Mutations in a minibinder against a Thermotogota MarR-family transcriptional regulator

Target sequence: MKQPFERILREICFMVKVEGRKVLRDFGITPAQFDILQKIYFEGPKRPGELSVLLGVAKSTVTGLVKRLEADGYLTRTPDPADRRAYFLVITRKGEEVIEKVIERRENFIEKITSDLGKEKSSKILDYLKELKGVMERNFSKQ

Starting binder sequence (80 residues): SIIEKLEKILELFRKNKGISEEAYKKLKKLIREAKEVYKKNPGSFSLELLSIIYRLRYVIYRSGKYSKELIEEVEKIINQ

Predicted complex (target, then binder):
């Protein structure tokens, strides 16, 4: 009755995530700080209140995390033209490098795994994963 | 201009019938340029335009695919 498919997929995703985040120790960045950087990296400038909602944490927590990230040079603030008392957080080049290093580490990890599997098996698995992703995306967008 | 550079990148996506590494790299560079313009003159550079550029890169990163619908959506927003 239990679907081994769901369990195996979850475990694979977990291993990829953990592997990529190993580089965070080198930057002295906590997982919470990384979540903030990643959101801004992919979605662009954000206000602290937007990050609070998106990440499901208190605004005071976001403010504290952002202060550290700014002090360490990962973020800057830019005035909100619509409200001079507000600001947007913008990721710096240094912040982008953190995200890109995590991505690079995940890619290198998977490259080693696919090399160990061999090109034929890896190619077949990739084709099926693309198909699975497509099906999932169609069902996910219904929500 | 930022818009002119974005339009050239969209042409590369159309010509290649998919995502090229060159076009993706140009998009990453464009994001950096757009950020600097936005930081210098927040009132003169639309946040919606900056967000569109980020969104285009994110969709490409996540999906790895060229979508005619995505490009048309980006072009529609650019022209409004």
């Amino acid at each position: 009755m239990k679907q081994p498919f769901e369990r195996i997929l979850r475990e694979i995703c977990f291993m990829v995530k953990v592997e990529g985040r190993k580089v965070l120790r080198d930057f002295g960045i906590t997982p919470a700080q990384f979540d903030i950087l990643q959101k801004i990296y992919f979605e662009g400038p954000k206000r602290p209140g937007e990050l609070s909602v998106l990440l499901g944490v208190a605004k005071s927590t976001v403010t504290g995390l952002v202060k550290r990230l700014e002090a360490d040079g990962y973020l800057t603030r830019t005035p909100d033209p619509a409200d001079r008392r507000a600001y947007f957080l913008v990721i710096t080049r240094k912040g982008e490098e953190v995200i890109e290093k995590v991505i690079e580490r995940r890619e290198n990890f998977i490259e080693k795994i696919t090399s160990d599997l061999g090109k034929e098996k890896s190619s077949k698995i990739l084709d099926y994963l693309k198909e699975l992703k497509g099906v999932m995306e169609r069902n996910f967008s219904k929500q | 201009s930022i818009i002119e550079k974005l339009e050239k990148i969209l042409e590369l996506f159309r010509k290649n019938k998919g995502i090229s590494e060159e076009a993706y790299k140009k998009l990453k560079k464009l994001i950096r340029e757009a950020k600097e313009v936005y930081k210098k003159n927040p009132g003169s550079f639309s946040l919606e335009l900056l967000s569109i550029i980020y969104r285009l890169r994110y969709v490409i990163y996540r999906s790895g695919k060229y979508s005619k619908e995505l490009i048309e959506e980006v072009e529609k927003i650019i022209n409004q």

The site spans a helix and turn of the target (Tyr41 to Pro45), a pair of strands (Thr78, Phe88, Val90, Ile91), and helical positions including Glu96, Glu100, Ile103 and Lys133. The binder faces it with helices 2 and 3 and the loop between them.

All structures and binding outcomes here are computed rather than measured. Each round mutates the incumbent, the best design so far, and is compared with it. Mutated residues belong to the binder, and the partners they touch belong to the target.

1. The first round introduces Tyr38→Phe + Val59→Ala. Tyr38, in helix 2, packs against Thr78, while Val59, in helix 3, has no steady partner. The pair is predicted to weaken binding. The variant has no reliable placement on the target, so the lost hydroxyl and the smaller side chain at 59 cannot be assessed separately. The starting design remains the incumbent.

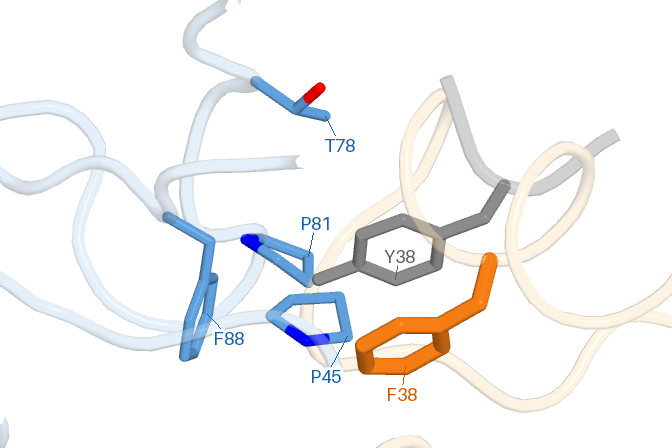
Tyr38→Phe overlaid on the earlier pose near target Pro45, Thr78, Pro81 and Phe88, with the old side chain gray, the new one orange and target residues blue. These views use one predicted model apiece and draw its polar contacts as dashes; the discussion ignores those that don't recur across predictions.

2. Next comes Lys35→Trp + Lys39→Tyr + Leu50→Phe. In helix 2, Lys35 lies against Val90, hydrogen-bonds to the Ile91 backbone and forms a salt bridge with Glu96, while Lys39 grazes the strands. Leu50, in helix 3, rests on Pro45. The prediction is a worse binder, with no dependable pose. Tryptophan cannot make the salt bridge, though any of the three new aromatic side chains might be responsible.

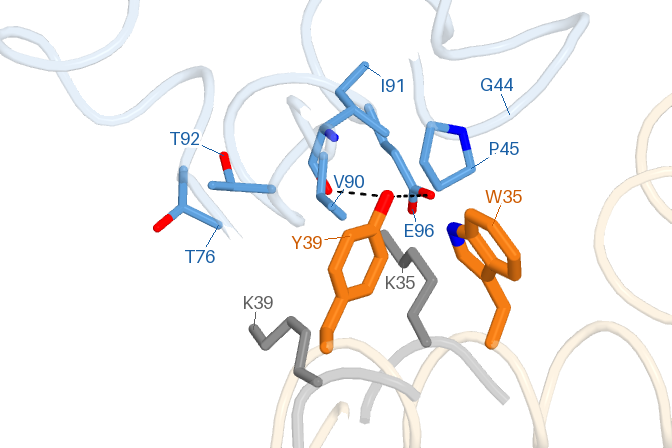
Lys35→Trp and Lys39→Tyr with target Pro45, Thr76, Val90, Ile91 and Glu96.

3. Ser44→Glu adds a negative charge at the start of helix 3, where the serine has no steady target contact. The computed effect on binding is negative, and the placement of the binder becomes uncertain. The contacts do not explain this loss.

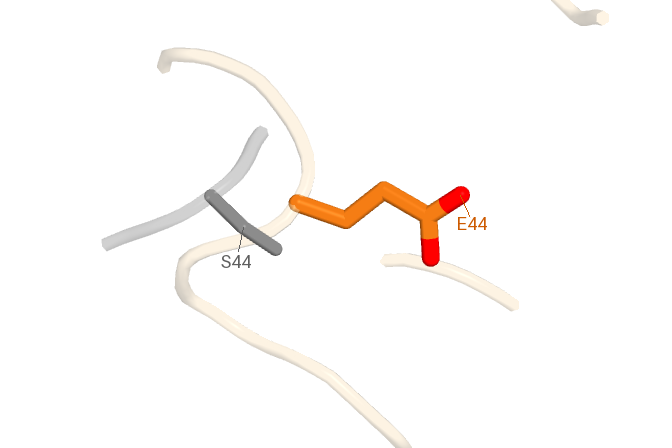
Ser44→Glu, with no target residue near enough to be drawn.

4. Lys35→Tyr + Arg57→Ser replaces two basic residues. Lys35 engages Val90, Ile91 and Glu96, and Arg57, in helix 3, lies on Tyr41 and hydrogen-bonds to its backbone. When both mutations are introduced, the modelled complex is much weaker and has no well-defined arrangement. Tyrosine lacks the charge and serine the reach of the originals, so two anchors may be lost together.

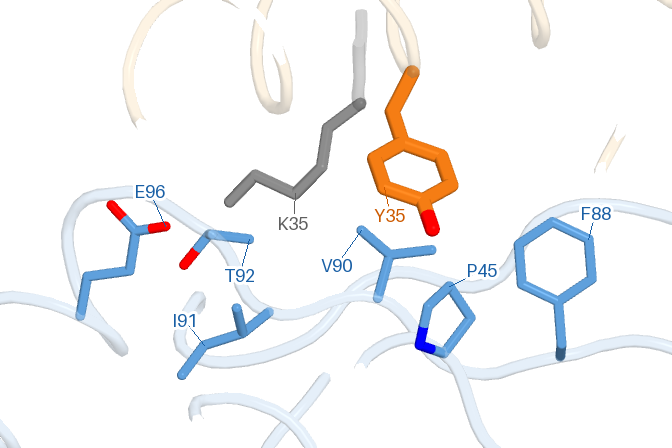
Lys35→Tyr with target Phe88, Val90, Ile91 and Glu96.

5. This round tests Arg32→Lys + Tyr61→Glu. Arg32, in helix 2, pairs with Glu96 and lies against the like-charged Arg93. Tyr61, in helix 3, packs against Phe42 and Ile103 and hydrogen-bonds to Arg106. The combination lowers predicted affinity and leaves the pose unresolved. Lysine preserves the charge at 32, whereas glutamate puts a charge beside hydrophobic side chains, making it the likelier, though unproven, cause.

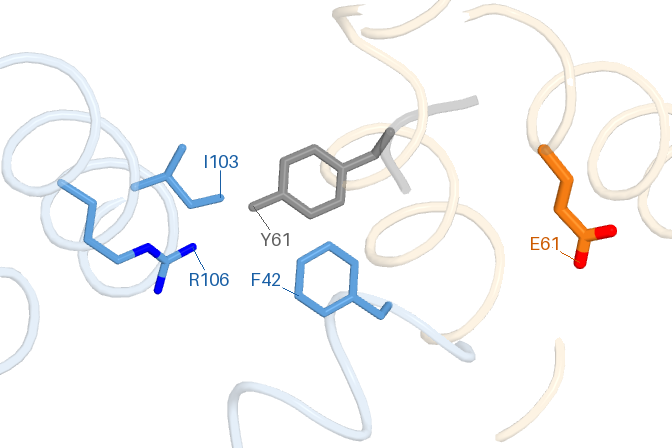
Tyr61→Glu overlaid on the earlier pose, beside target Phe42, Ile103 and Arg106.

6. Gly43→Pro + Leu47→Ser + Arg62→Gln alters the loop and both ends of helix 3. Gly43 has no steady partner, Leu47 sits against Pro45 and Phe88, and the backbone of Arg62 hydrogen-bonds to Lys133. In this variant, the binder's predicted hold is weaker, and no trustworthy pose emerges. Serine offers little to a nonpolar patch and proline restricts the loop, so either could contribute.

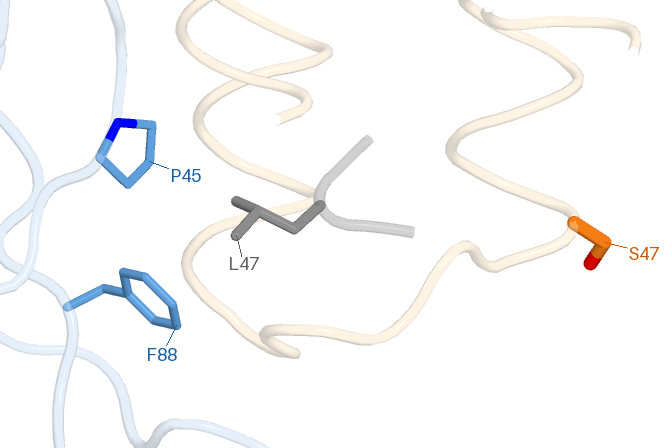
Leu47→Ser overlaid on the earlier pose, beside target Pro45 and Phe88.

7. Tyr61→Phe keeps the ring that meets Phe42 and Ile103 and removes the hydroxyl that bonds to Arg106. The mutation is expected to weaken binding. The complex is no longer placed with confidence, which suggests that the hydroxyl matters in this design and that a ring alone is insufficient.

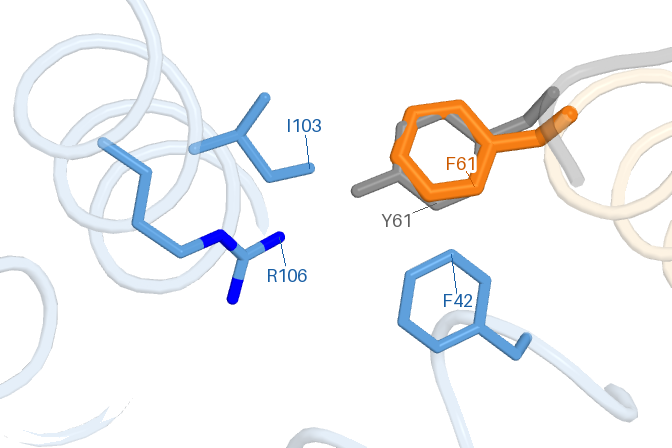
Tyr61→Phe with target Phe42, Ile103 and Arg106.

8. The mutations are Lys28→Phe + Tyr38→Glu + Leu47→Phe. Lys28, in helix 2, forms a salt bridge with Glu100, Tyr38 meets Thr78, and Leu47 meets Pro45 and Phe88. The result is computed to be a far worse binder, without a credible binding geometry. Losing an ion pair, replacing a ring with a charge and enlarging a packed side chain are all plausible costs.

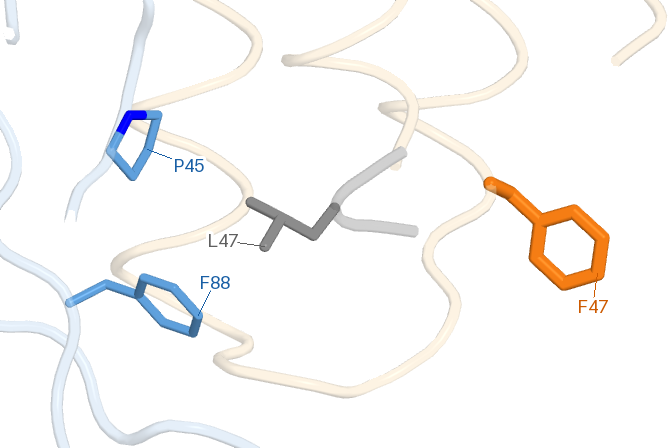
Leu47→Phe overlaid on the earlier pose, next to target Pro45 and Phe88.

9. Lys35→Arg + Tyr38→Phe + Arg57→Ala changes the residues that contact Val90, Ile91 and Glu96 (Lys35), Thr78 (Tyr38) and Tyr41 (Arg57). The predicted effect is strongly negative, and the pose is indeterminate. The first two mutations are conservative, while alanine cannot make the arginine's hydrogen bond. As in round 4, suspicion falls on position 57, although it is not isolated.

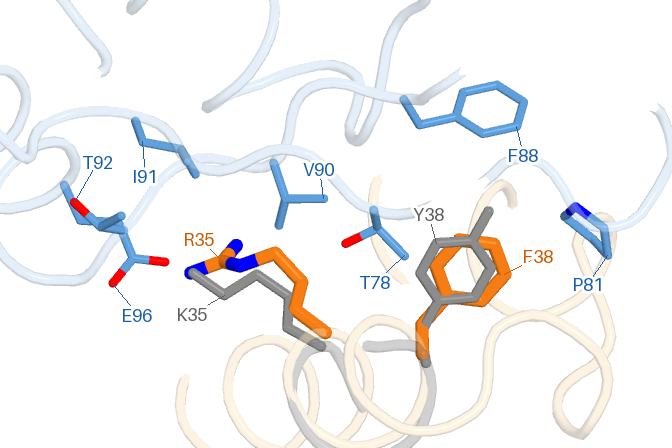
Lys35→Arg and Tyr38→Phe overlaid on the earlier pose, with target Thr78, Phe88, Val90, Ile91 and Glu96.

10. Ser44→Glu + Ser51→Asn replaces two helix 3 serines, neither of which touches the target steadily. With both in place, the modelled complex is tighter. Glu44 still has no steady partner, while Asn51 brushes Glu43, Gly44 and Pro45. The backbone of binder Ser63 gains a hydrogen bond to Lys133, and binder Pro42 loses contact with Pro81. Since Ser44→Glu alone is unfavorable in round 3, Asn51 appears to make the difference, perhaps by reaching the target's turn with its longer, neutral side chain. This variant becomes the incumbent.

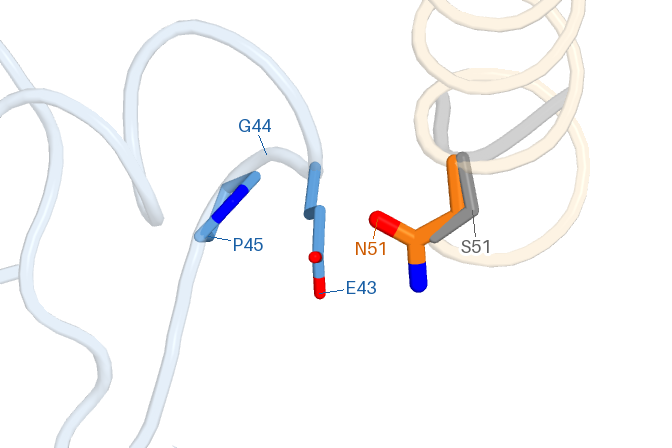
Ser51→Asn with target Glu43, Gly44 and Pro45.

11. The next round applies Tyr38→Leu + Arg57→Lys + Gly64→Phe. Tyr38 now rests on Pro45 and Thr78, Arg57 holds Tyr41, and Gly64, in the loop after helix 3, just reaches Lys133. The set sharply lowers predicted affinity and gives no reliable complex. Lysine may not reproduce the arginine's hydrogen bonding, but the lost ring at 38 and the added bulk at 64 are also candidates.

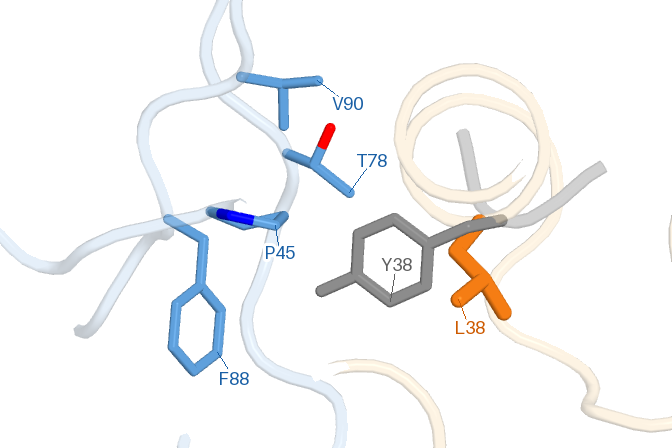
Tyr38→Leu overlaid on the earlier pose, among target Pro45, Thr78, Phe88 and Val90.

12. Gly43→Ser adds a small polar side chain to the loop between helices 2 and 3, where the glycine skims Pro81. In this variant, the binder's computed hold is much stronger. Ser43 itself still only skims Pro81, but elsewhere binder Tyr38 gains a hydrogen bond to Thr78, Lys39 shifts from Val90 to Thr78, and Leu47 reaches Pro81. Binder Pro42 leaves Thr78, and the Ser63 bond to Lys133 disappears. The benefit therefore seems indirect, with serine possibly steadying the loop and repositioning its neighbors. The mutation is carried forward.

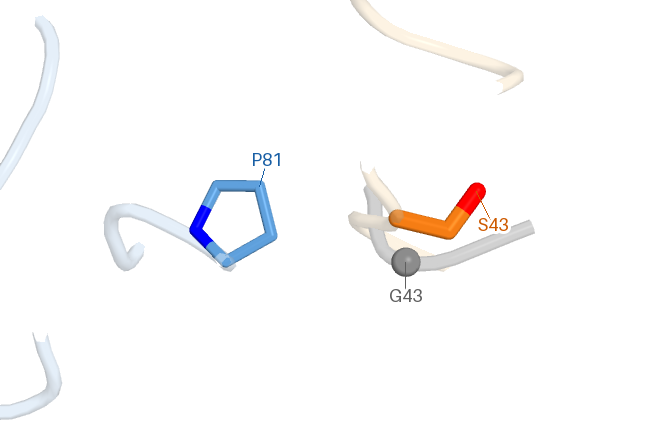
Gly43→Ser beside target Pro81.

13. Ser43→Glu + Leu47→Ile + Asn51→Asp follows. Ser43 lightly touches Pro81, Leu47 packs against Pro45, Pro81 and Phe88, and Asn51 grazes Glu43 and Pro45. These mutations are predicted to weaken binding greatly, leaving the pose in doubt. Asp51 may be repelled by the target's Glu43, though the charge in the loop or the altered branching at 47 could also be responsible.

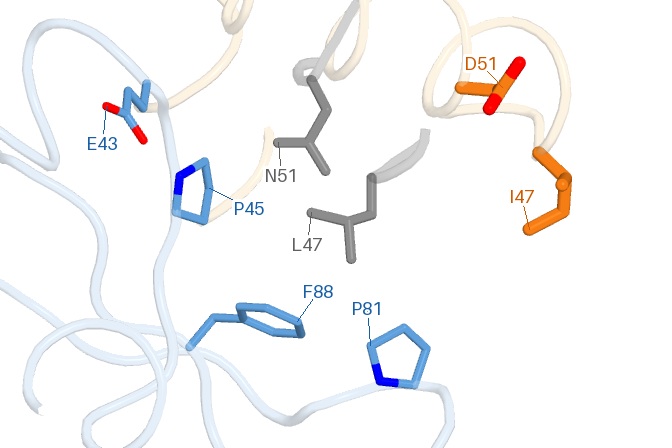
Leu47→Ile and Asn51→Asp overlaid on the earlier pose, with target Glu43, Pro45, Pro81 and Phe88.

14. Tyr58→Asn replaces a helix 3 ring that lies against Phe42 and Glu43. The model indicates a worse binder. Asn58 still meets Phe42 but loses Glu43, and the small amide probably covers less of this surface than the ring does.

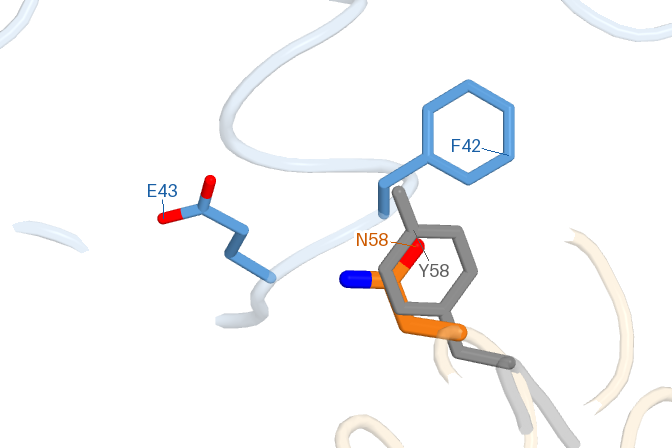
Tyr58→Asn with target Phe42 and Glu43.

15. Tyr58→Ala reduces the same side chain, in contact with Phe42 and Glu43, to a methyl group. The expected effect on binding is negative. Ala58 scarcely reaches Phe42. Since a polar and a nonpolar replacement both fall short, the size of the tyrosine is probably what counts.

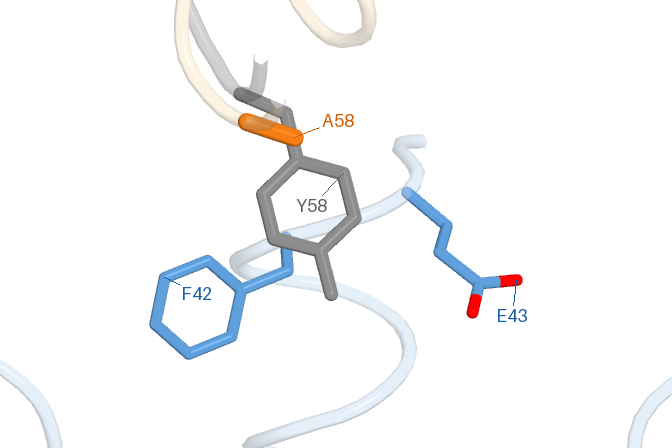
Tyr58→Ala with target Phe42 and Glu43.

16. This round combines Tyr38→Val + Ser43→Tyr. Tyr38 packs against and hydrogen-bonds to Thr78, and Ser43 sits at the edge of Pro81. When the pair is introduced, the predicted complex is far weaker, and its geometry is uncertain. Valine may be too short to reach the strands, or tyrosine too bulky for the loop.

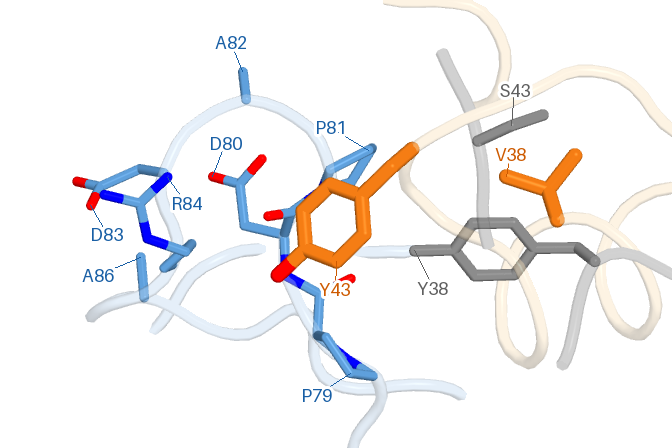
Tyr38→Val and Ser43→Tyr overlaid on the earlier pose, near target Pro79, Asp80, Pro81 and Arg84.

17. The mutations are Lys35→Arg + Tyr38→Phe + Gly64→Lys. Lys35 engages Val90, Ile91 and Glu96, Tyr38 bonds to and rests on Thr78, and Gly64 has no steady partner. Together they improve predicted affinity. Arg35 retains the lysine's interactions, Phe38 gives up the hydrogen bond but packs against Thr78, Phe88 and Val90, and Lys64 lies against Glu137. Binder Pro42 regains Thr78, while Lys39 loses Thr78 and Leu47 loses Pro81. Broader hydrophobic packing and a positive charge near Glu137 may both help, but neither is isolated. Phe38 also appears in rounds 1 and 9, and Arg35 in round 9, so their value may depend on the accompanying residues. All three are kept.

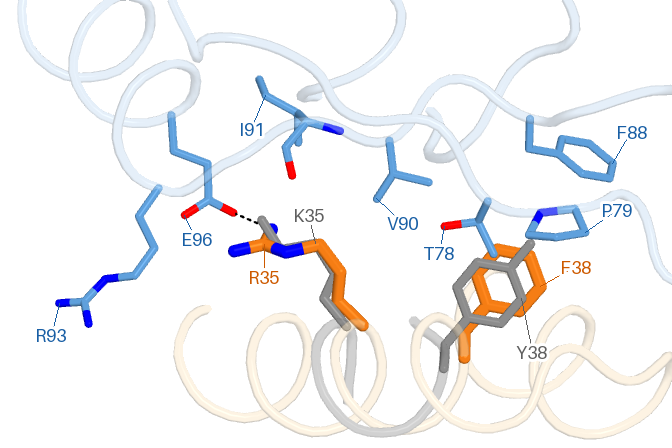
Tyr38→Phe and Lys35→Arg with target Thr78, Phe88, Val90, Ile91 and Glu96.

The best design is the round 17 variant, carrying Lys35→Arg + Tyr38→Phe + Gly43→Ser + Ser44→Glu + Ser51→Asn + Gly64→Lys. It has a confidently modelled interface and is predicted to bind far better than the starting design.

Final binder sequence: SIIEKLEKILELFRKNKGISEEAYKKLKKLIREAREVFKKNPSEFSLELLNIIYRLRYVIYRSKKYSKELIEEVEKIINQ

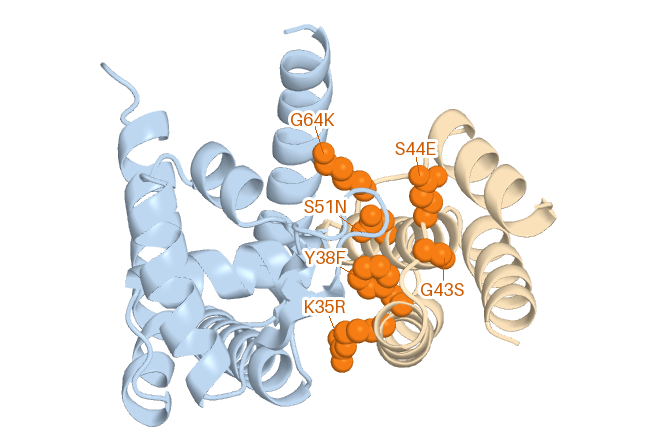
The whole final complex, with the target pale blue, the binder pale orange and side chains that differ from the start as orange spheres.

The predictions favor basic residues at binder positions 28, 32 and 35, facing the target's Glu96 and Glu100, and an aromatic ring at 38 over its strands. Along helix 3, the favored design has leucines at 47 and 50 against Pro45, the unmutated Tyr54 across target residues 41 to 45, Arg57 bonded to the Tyr41 backbone, and Tyr58 and Tyr61 on Phe42. Tyrosine is preferred to phenylalanine at 61, although its bond to Arg106 is absent from the final model. At the margins, the predictions favor serine at 43 and asparagine at 51, and are compatible with lysine at 64.

The clearest changes to avoid are shrinking Tyr58 and removing the hydroxyl of Tyr61. Replacing Arg57 or Leu47, removing the ring at 38 or the charge at 35, and putting proline or a larger side chain at 43 also accompany weaker predicted binding in every case tried, although always alongside other mutations.